Nanobody design against a TnsA endonuclease N-terminal domain

The target is a TnsA endonuclease N-terminal domain-containing protein from Eubacteriales: MEKANLKAREYRFFSQKNQKMICLHSEQALAYARYLEDRLWVAAYEACVPLELTDQIDPWGIRPLYFKTAWVSDFHLVYTDGKQAVRELVRLEDLKKQAIIERLELSRRYWMGVAFSHPVEWKVEVVDYKKSL

The starting nanobody (VHH), numbered sequentially along its chain, is: QVQLQESGGGLVQAGGSLRLSCAASGSTSSIFLMGWYRQAPGKQRELVAVIRSDGTNYADSVKGRFTISRDNAKNTVYLQMDSLRPEDTAVYYCNAVSYSGRLRIYWGQGTQVTVSS

Here is the predicted structure of the unmutated complex.
């Protein structure tokens, strides 16, 4: 989960499942997109999914600035059986950081609210890029 | 943009049948998946059935009783609901997923199905 206007290295990638070029902003996101391309049960996906109306989320325990920040979720997936999922990528070393925990909790609260009328499964994917090399 | 219009809901006795329809209009050429969800009061919306060009899938609770089908010429999907039970009582929503530039998910406004015992 990242800021919507994050200045980062751009990785351009042709998605076979989506039949278009997509832009990704980390090596972890690129690796995850390649993983999704190989999954038979994934029909389509979108990266860098904007969160909207975050000021309607329960603010308890999350720093106030985060409700004034434009965020994107890492991936939104549609499976071949029609089910949907959201995946937030996080490095193992970042799970100890309060700022990252609060971003992940904001995403979880947002998507749980959406899931009531727009069913999606929300999950954190722990990616250890340095170890996975 | 895609608009979805459901019809065919109503009141029916347990053991009865209904057929729901969902007509898609607008920019429909990029729709690759259509389906039905339902939402009972106080519950989350749940998947009922989905149809793609290469297959269908059903929730376990409706397998053998409900059948999804599509008329591609009319951009319309149907849900044939047989052997209805009181627990099938819900608002039924048509769903469409398109892929043109972006992944987009569309919902209809819903049609009430009420199954009396």
């Amino acid at each position: 989960m990242e800021k919507a206007n994050l200045k980062a290295r751009e990785y351009r990638f042709f998605s076979q499942k989506n039949q278009k070029m997509i832009c990704l902003h980390s090596e972890q996101a690129l690796a995850y997109a390649r993983y999704l391309e190989d999954r038979l049960w994934v029909a389509a996906y979108e990266a860098c999914v904007p969160l909207e109306l975050t000021d309607q989320i329960d603010p308890w325990g999350i720093r106030p600035l985060y409700f004034k920040t434009a965020w994107v979720s890492d991936f939104h997936l549609v499976y071949t059986d029609g089910k949907q999922a959201v995946r937030e990528l996080v490095r193992l070393e970042d799970l100890k950081k309060q700022a990252i925990i609060e971003r992940l909790e904001l995403s979880r609260r947002y998507w749980m609210g959406v899931a009531f009328s727009h069913p999606v499964e929300w999950k954190v994917e722990v990616v250890d890029y340095k170890k996975s090399l | 943009q895609v608009q979805l219009q459901e019809s065919g809901g109503g009141l029916v006795q347990a053991g009865g049948s209904l057929r729901l329809s969902c007509a898609a209009s607008g920019s429909t050429s990029s729709i690759f998946l259509m389906g039905w969800y339902r939402q009972a009061p106080g519950k989350q919306r749940e998947l009922v059935a989905v149809i793609r060009s290469d297959g269908t899938n059903y929730a376990d609770s409706v397998k053998g009783r409900f059948t999804i089908s599509r008329d591609n010429a009319k951009n319309t999907v149907y849900l044939q609901m047989d052997s209805l039970r009181p627990e099938d009582t819900a608002v039924y929503y048509c769903n469409a997923v398109s892929y043109s530039g972006r992944l987009r998910i569309y919902w209809g406004q819903g049609t009430q199905v009420t199954v009396s015992s």

All structures and shifts in binding described here are computed predictions, not measurements.

1. Per the model, V50→N moves binding downward from the starting design, which is the initial reference. The change replaces a small nonpolar side chain in the binder's CDR2 with a polar amide. Neither sequence docks in a dependable pose, so the comparison is tentative and no contact can explain it.

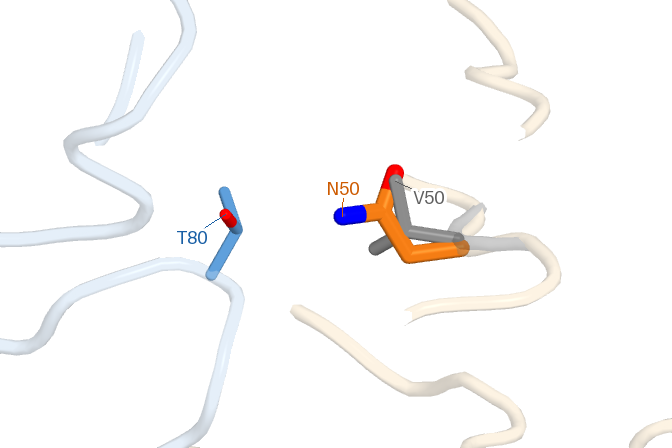
V50→N near target T80, with the old binder laid onto the new pose; in the close-ups the old side chain is gray, the new one orange and target residues blue. Here and below, any dashes link polar atoms that lie close in one sampled model; only those that persist from model to model count as bonds in the text.

2. R102→L is a predicted loss for binding. Leucine removes a positive charge and a hydrogen-bond donor from CDR3. The binder's placement is uncertain with either residue, so we cannot yet say what the arginine contributes.

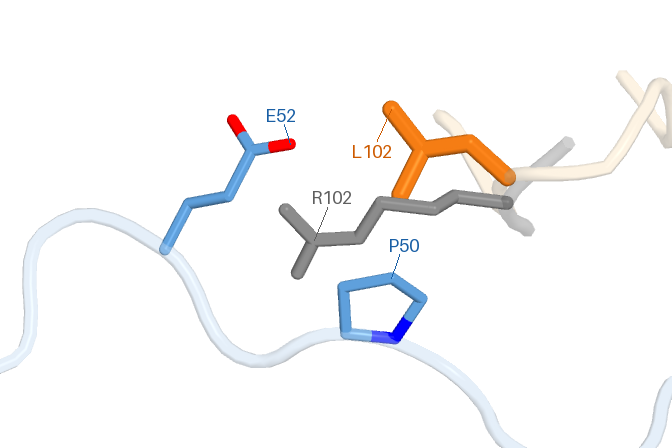
R102→L near target P50 and E52, with the old binder laid onto the new pose.

3. N57→R seems to diminish predicted affinity. A short, neutral amide in CDR2 becomes a long, positive side chain. The model still cannot settle on a binding geometry, and the cause remains open.

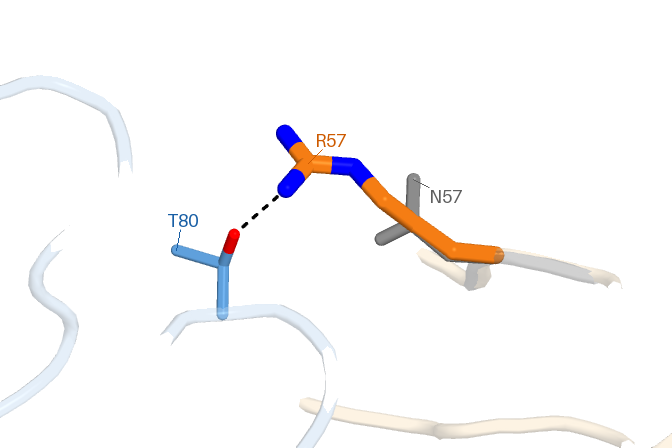
N57→R near target T80, with the old binder laid onto the new pose.

4. With V97→F, computed affinity for the target worsens. This change puts an aromatic ring near the start of CDR3. A larger hydrophobic group helps only where there is room for it, and without a reliable complex we cannot judge the fit.

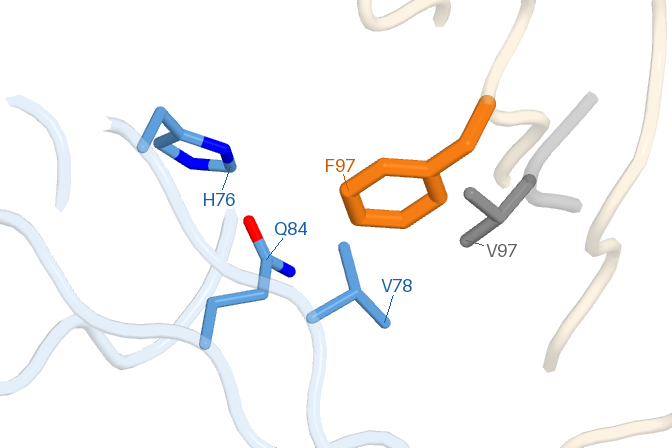
V97→F with target H76, V78 and Q84.

5. For N57→K, the model's call is weaker binding than the reference. Lysine, like arginine, adds length and positive charge at this CDR2 position, and it also leaves the docking unresolved. The starting design remains the reference.

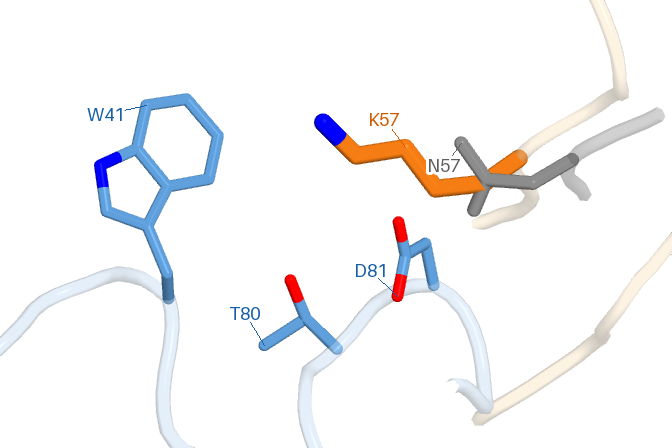
N57→K with target W41, T80 and D81.

6. Y99→N, compared with the reference, is predicted to enhance affinity. A credible pose now emerges, in which N99 of CDR3 hydrogen-bonds to N18 in a target loop. Amides can both donate and accept hydrogen bonds, so two asparagines make natural partners. Removing the bulky ring may also help CDR3 settle, although the tyrosine has no trustworthy contacts for comparison. This variant becomes the reference.

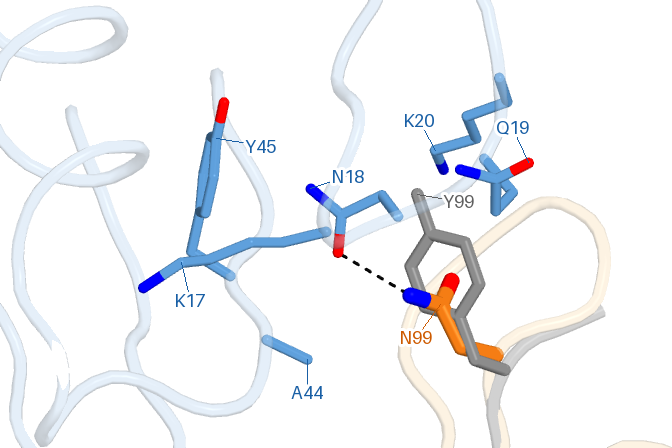
Y99→N with target N18 and nearby K17, K20, A44 and Y45.

7. Per the model, V50→D moves binding sharply downward. In the reference, the binder's V50 rests against target D81 and G82; with aspartate, the complex is no longer well defined. A carboxylate is costly to shield from water, and here it would lie beside another acid. Since neutral asparagine also fares poorly, charge repulsion probably adds to a more general cost of replacing the nonpolar valine.

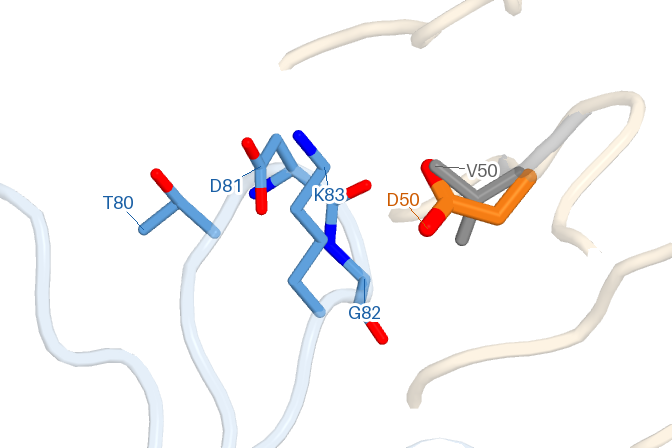
V50→D near target T80, D81, G82 and K83, with the variant laid onto the earlier design's pose.

8. I105→L is roughly binding-neutral in the prediction. The isoleucine in CDR3 only grazes target H76 and Q84, whereas leucine sits more fully against Q84. Elsewhere, the binder's framework Y37 loses its hydrogen bond to the backbone of target G82. The two effects may cancel, and the reference keeps I105.

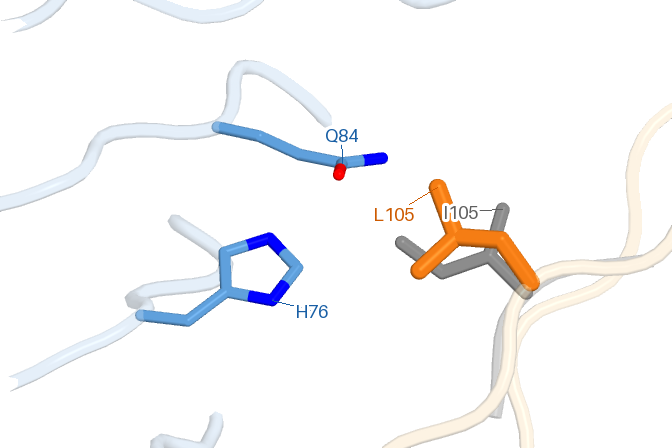
I105→L with target H76 and Q84.

9. L33→M seems to enhance modelled affinity. Leucine at this CDR1 position lies against target G82. Methionine keeps that contact and also reaches V78, on a target strand. Its longer, unbranched side chain can bend to follow the surface, and the added hydrophobic contact plausibly accounts for the gain. The reference now carries Y99→N + L33→M.

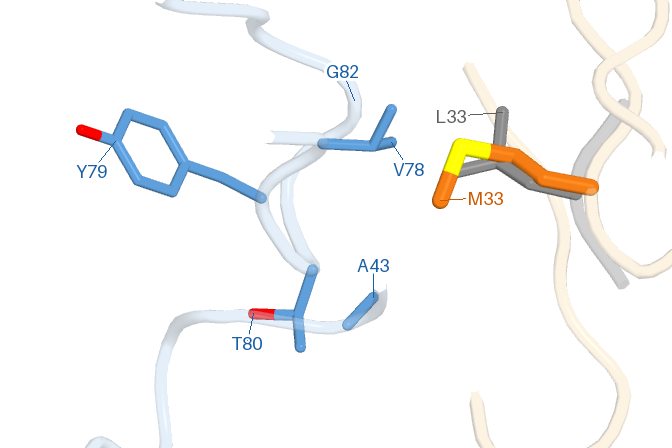
L33→M with target V78 and G82 and nearby A43, Y79 and T80.

10. With V50→H, computed affinity worsens greatly. The valine's fit against target D81 and G82 gives way to an uncertain pose. Glycine has no side chain, so a partner at G82 approaches the target's backbone closely, and a polar ring may be hard to accommodate there. Asparagine, aspartate and histidine differ in size and charge, but all are more polar than valine.

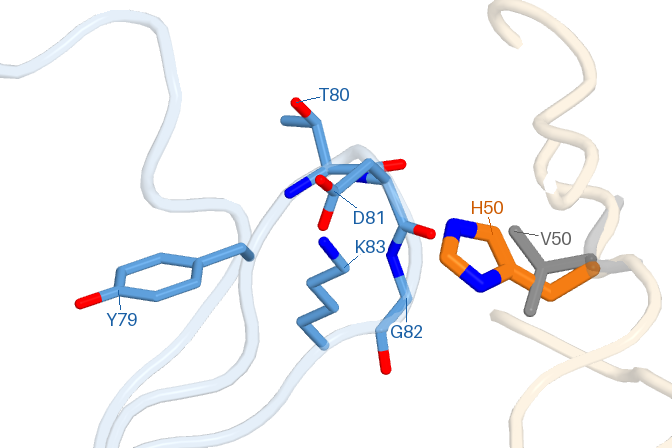
V50→H near target T80, D81 and G82, with the variant laid onto the earlier design's pose.

11. For L103→H, the model's call is much weaker binding. In the reference, this CDR3 leucine nestles against target E46, H76 and V78, while its backbone hydrogen-bonds to E46. With histidine, no convincing pose survives. A flat, polar ring probably fills the leucine's space poorly, which could also disturb the backbone bond.

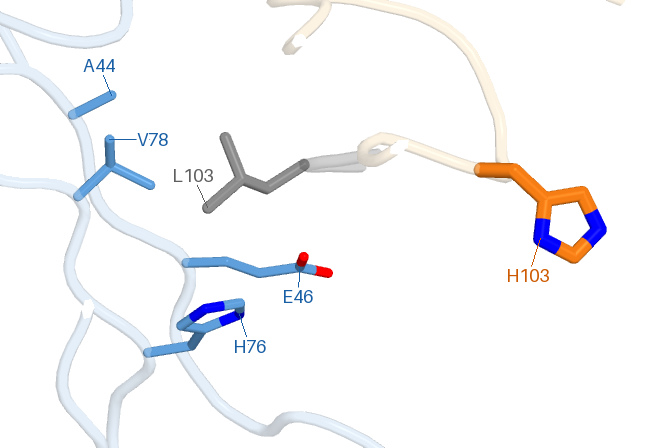
L103→H near target A44, E46, H76 and V78, with the variant laid onto the earlier design's pose.

12. N57→G, compared with the reference, is predicted to reduce affinity substantially. The binder's N57 leans on target D81, and without that side chain the model cannot place the binder reliably. Glycine both removes the contact and allows CDR2 more flexibility, so either effect could matter. Together with the arginine and lysine variants, this suggests that the position needs a side chain of modest length.

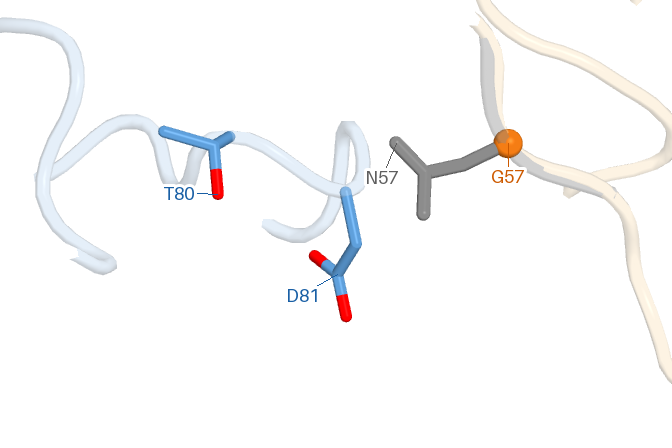
N57→G near target T80 and D81, with the variant laid onto the earlier design's pose.

13. Per the model, L103→Y moves binding steeply downward. As with histidine, the leucine's arrangement against target E46, H76 and V78 is replaced by an unresolved complex. Tyrosine offers plenty of nonpolar surface, but as a large, rigid ring. The likely lesson is that shape matters at this site.

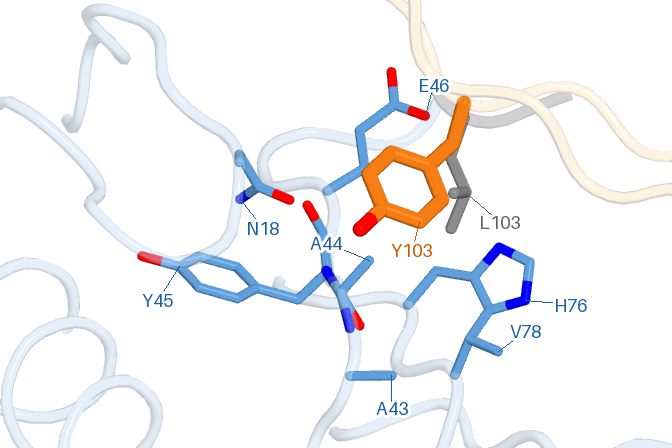
L103→Y near target A44, E46, H76 and V78, with the variant laid onto the earlier design's pose.

14. L103→I is a predicted loss for binding, though a smaller one than either ring causes. Isoleucine retains the backbone hydrogen bond to target E46 and the contacts with E46 and V78. It leaves H76 and meets A44 and Y45 instead, while the binder's F32 gains contact with target V78. These contacts alone do not explain the decline. Branching nearer the backbone may give a poorer fit toward H76, and the reference keeps L103.

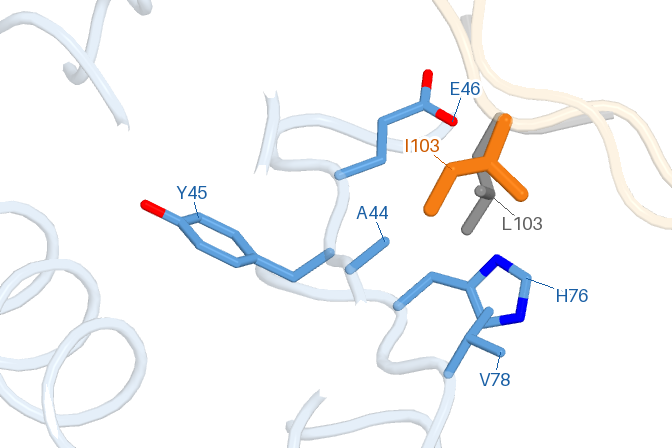
L103→I with target A44, Y45, E46, H76 and V78.

15. R102→L, now made on a reference with a defined pose, again seems to diminish predicted affinity. The arginine forms a salt bridge with target E46, lies along E46 and P50, and hydrogen-bonds to the backbone of C48. Leucine gives all this up and merely brushes target K20. Arginine's long stem and charged tip appear to suit this acidic site in a way that a short hydrocarbon cannot match.

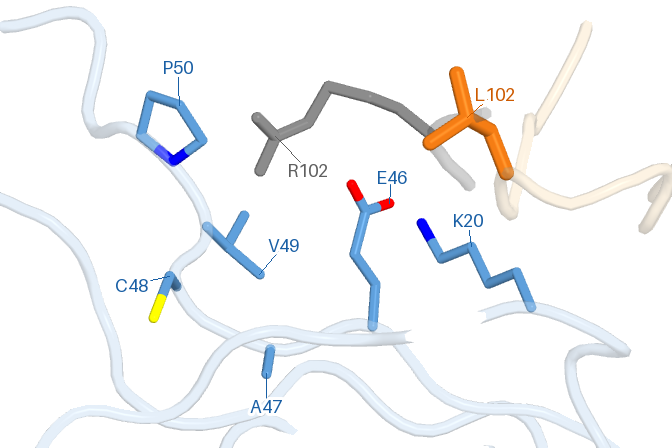
R102→L with target K20, E46, C48 and P50.

16. With I105→N, computed affinity improves greatly. The isoleucine, which in the current reference rests on target H76, gives way to an amide that hydrogen-bonds to target Q84. Elsewhere, the binder's F32 comes against target V78, and its N57 gains a hydrogen bond to the backbone of D81. Leucine also reaches Q84 but brings no benefit, so polar pairing probably matters, perhaps along with better seating of CDR1 and CDR2. This variant becomes the reference.

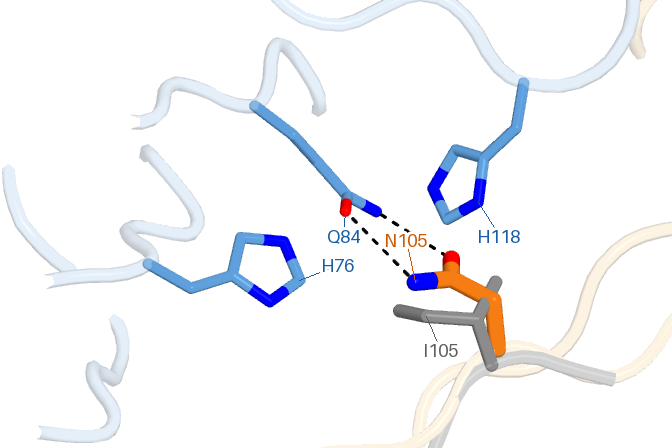
I105→N with target H76, Q84 and H118.

17. For V50→N, repeated on this reference, the model's call is weaker binding. Asparagine makes a hydrogen bond to the backbone of target T80, but the valine's contacts with D81 and G82 disappear. The binder's N57 also loses its bond to the D81 backbone. The new bond apparently fails to repay these losses, consistent with a preference for compact, nonpolar packing here. V50 stays.

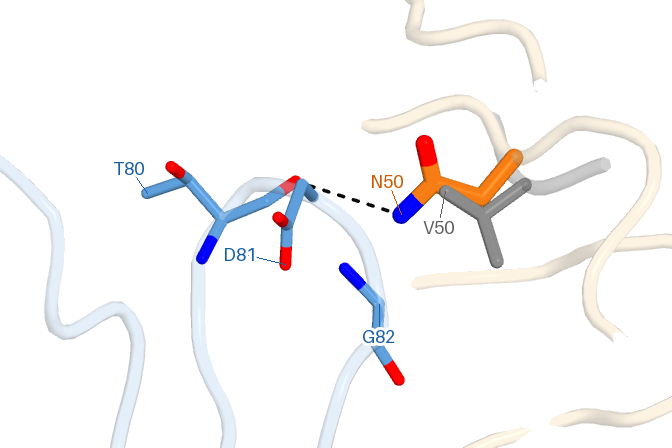
V50→N with target T80, D81 and G82.

The best design overall is variant 16, which carries L33→M + Y99→N + I105→N. It has a confidently modelled interface and is predicted to bind far better than the starting design.

Its sequence is: QVQLQESGGGLVQAGGSLRLSCAASGSTSSIFMMGWYRQAPGKQRELVAVIRSDGTNYADSVKGRFTISRDNAKNTVYLQMDSLRPEDTAVYYCNAVSNSGRLRNYWGQGTQVTVSS

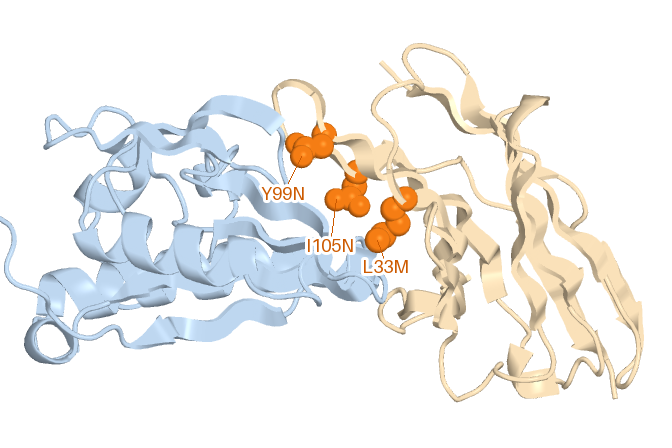
The whole final complex, with the target pale blue, the binder pale orange and the side chains that differ from the start as orange spheres.

What does this target want from a binder? In CDR3, the predictions favor leucine at 103, lying against target Y45, E46, H76 and V78 with a backbone hydrogen bond to E46, and arginine at 102 to pair with that same glutamate. On either side, they favor small amides: N99 for target N18 and N105 for target Q84. The binder's G101 adds a backbone hydrogen bond to target K20.

Along the target's stretch from V78 to G82, the predictions favor a flexible hydrophobic methionine at binder position 33, a compact valine at 50 and an asparagine at 57 that can reach the D81 backbone. The binder's F32 covers target A44 and V78, and its R52 bonds to the backbone of T80. The framework also takes part: Y37 and L47 meet target G82, while Q39, Q44, R45 and W107 engage the target segment from F116 to P119. None of these supporting residues is varied here, so their preferences are untested.

The predictions argue against histidine, tyrosine or even isoleucine at binder position 103, polar or acidic replacements at 50, glycine at 57 and leucine at 102. More tentatively, because those poses are uncertain, they also disfavor long basic side chains at 57 and phenylalanine at 97.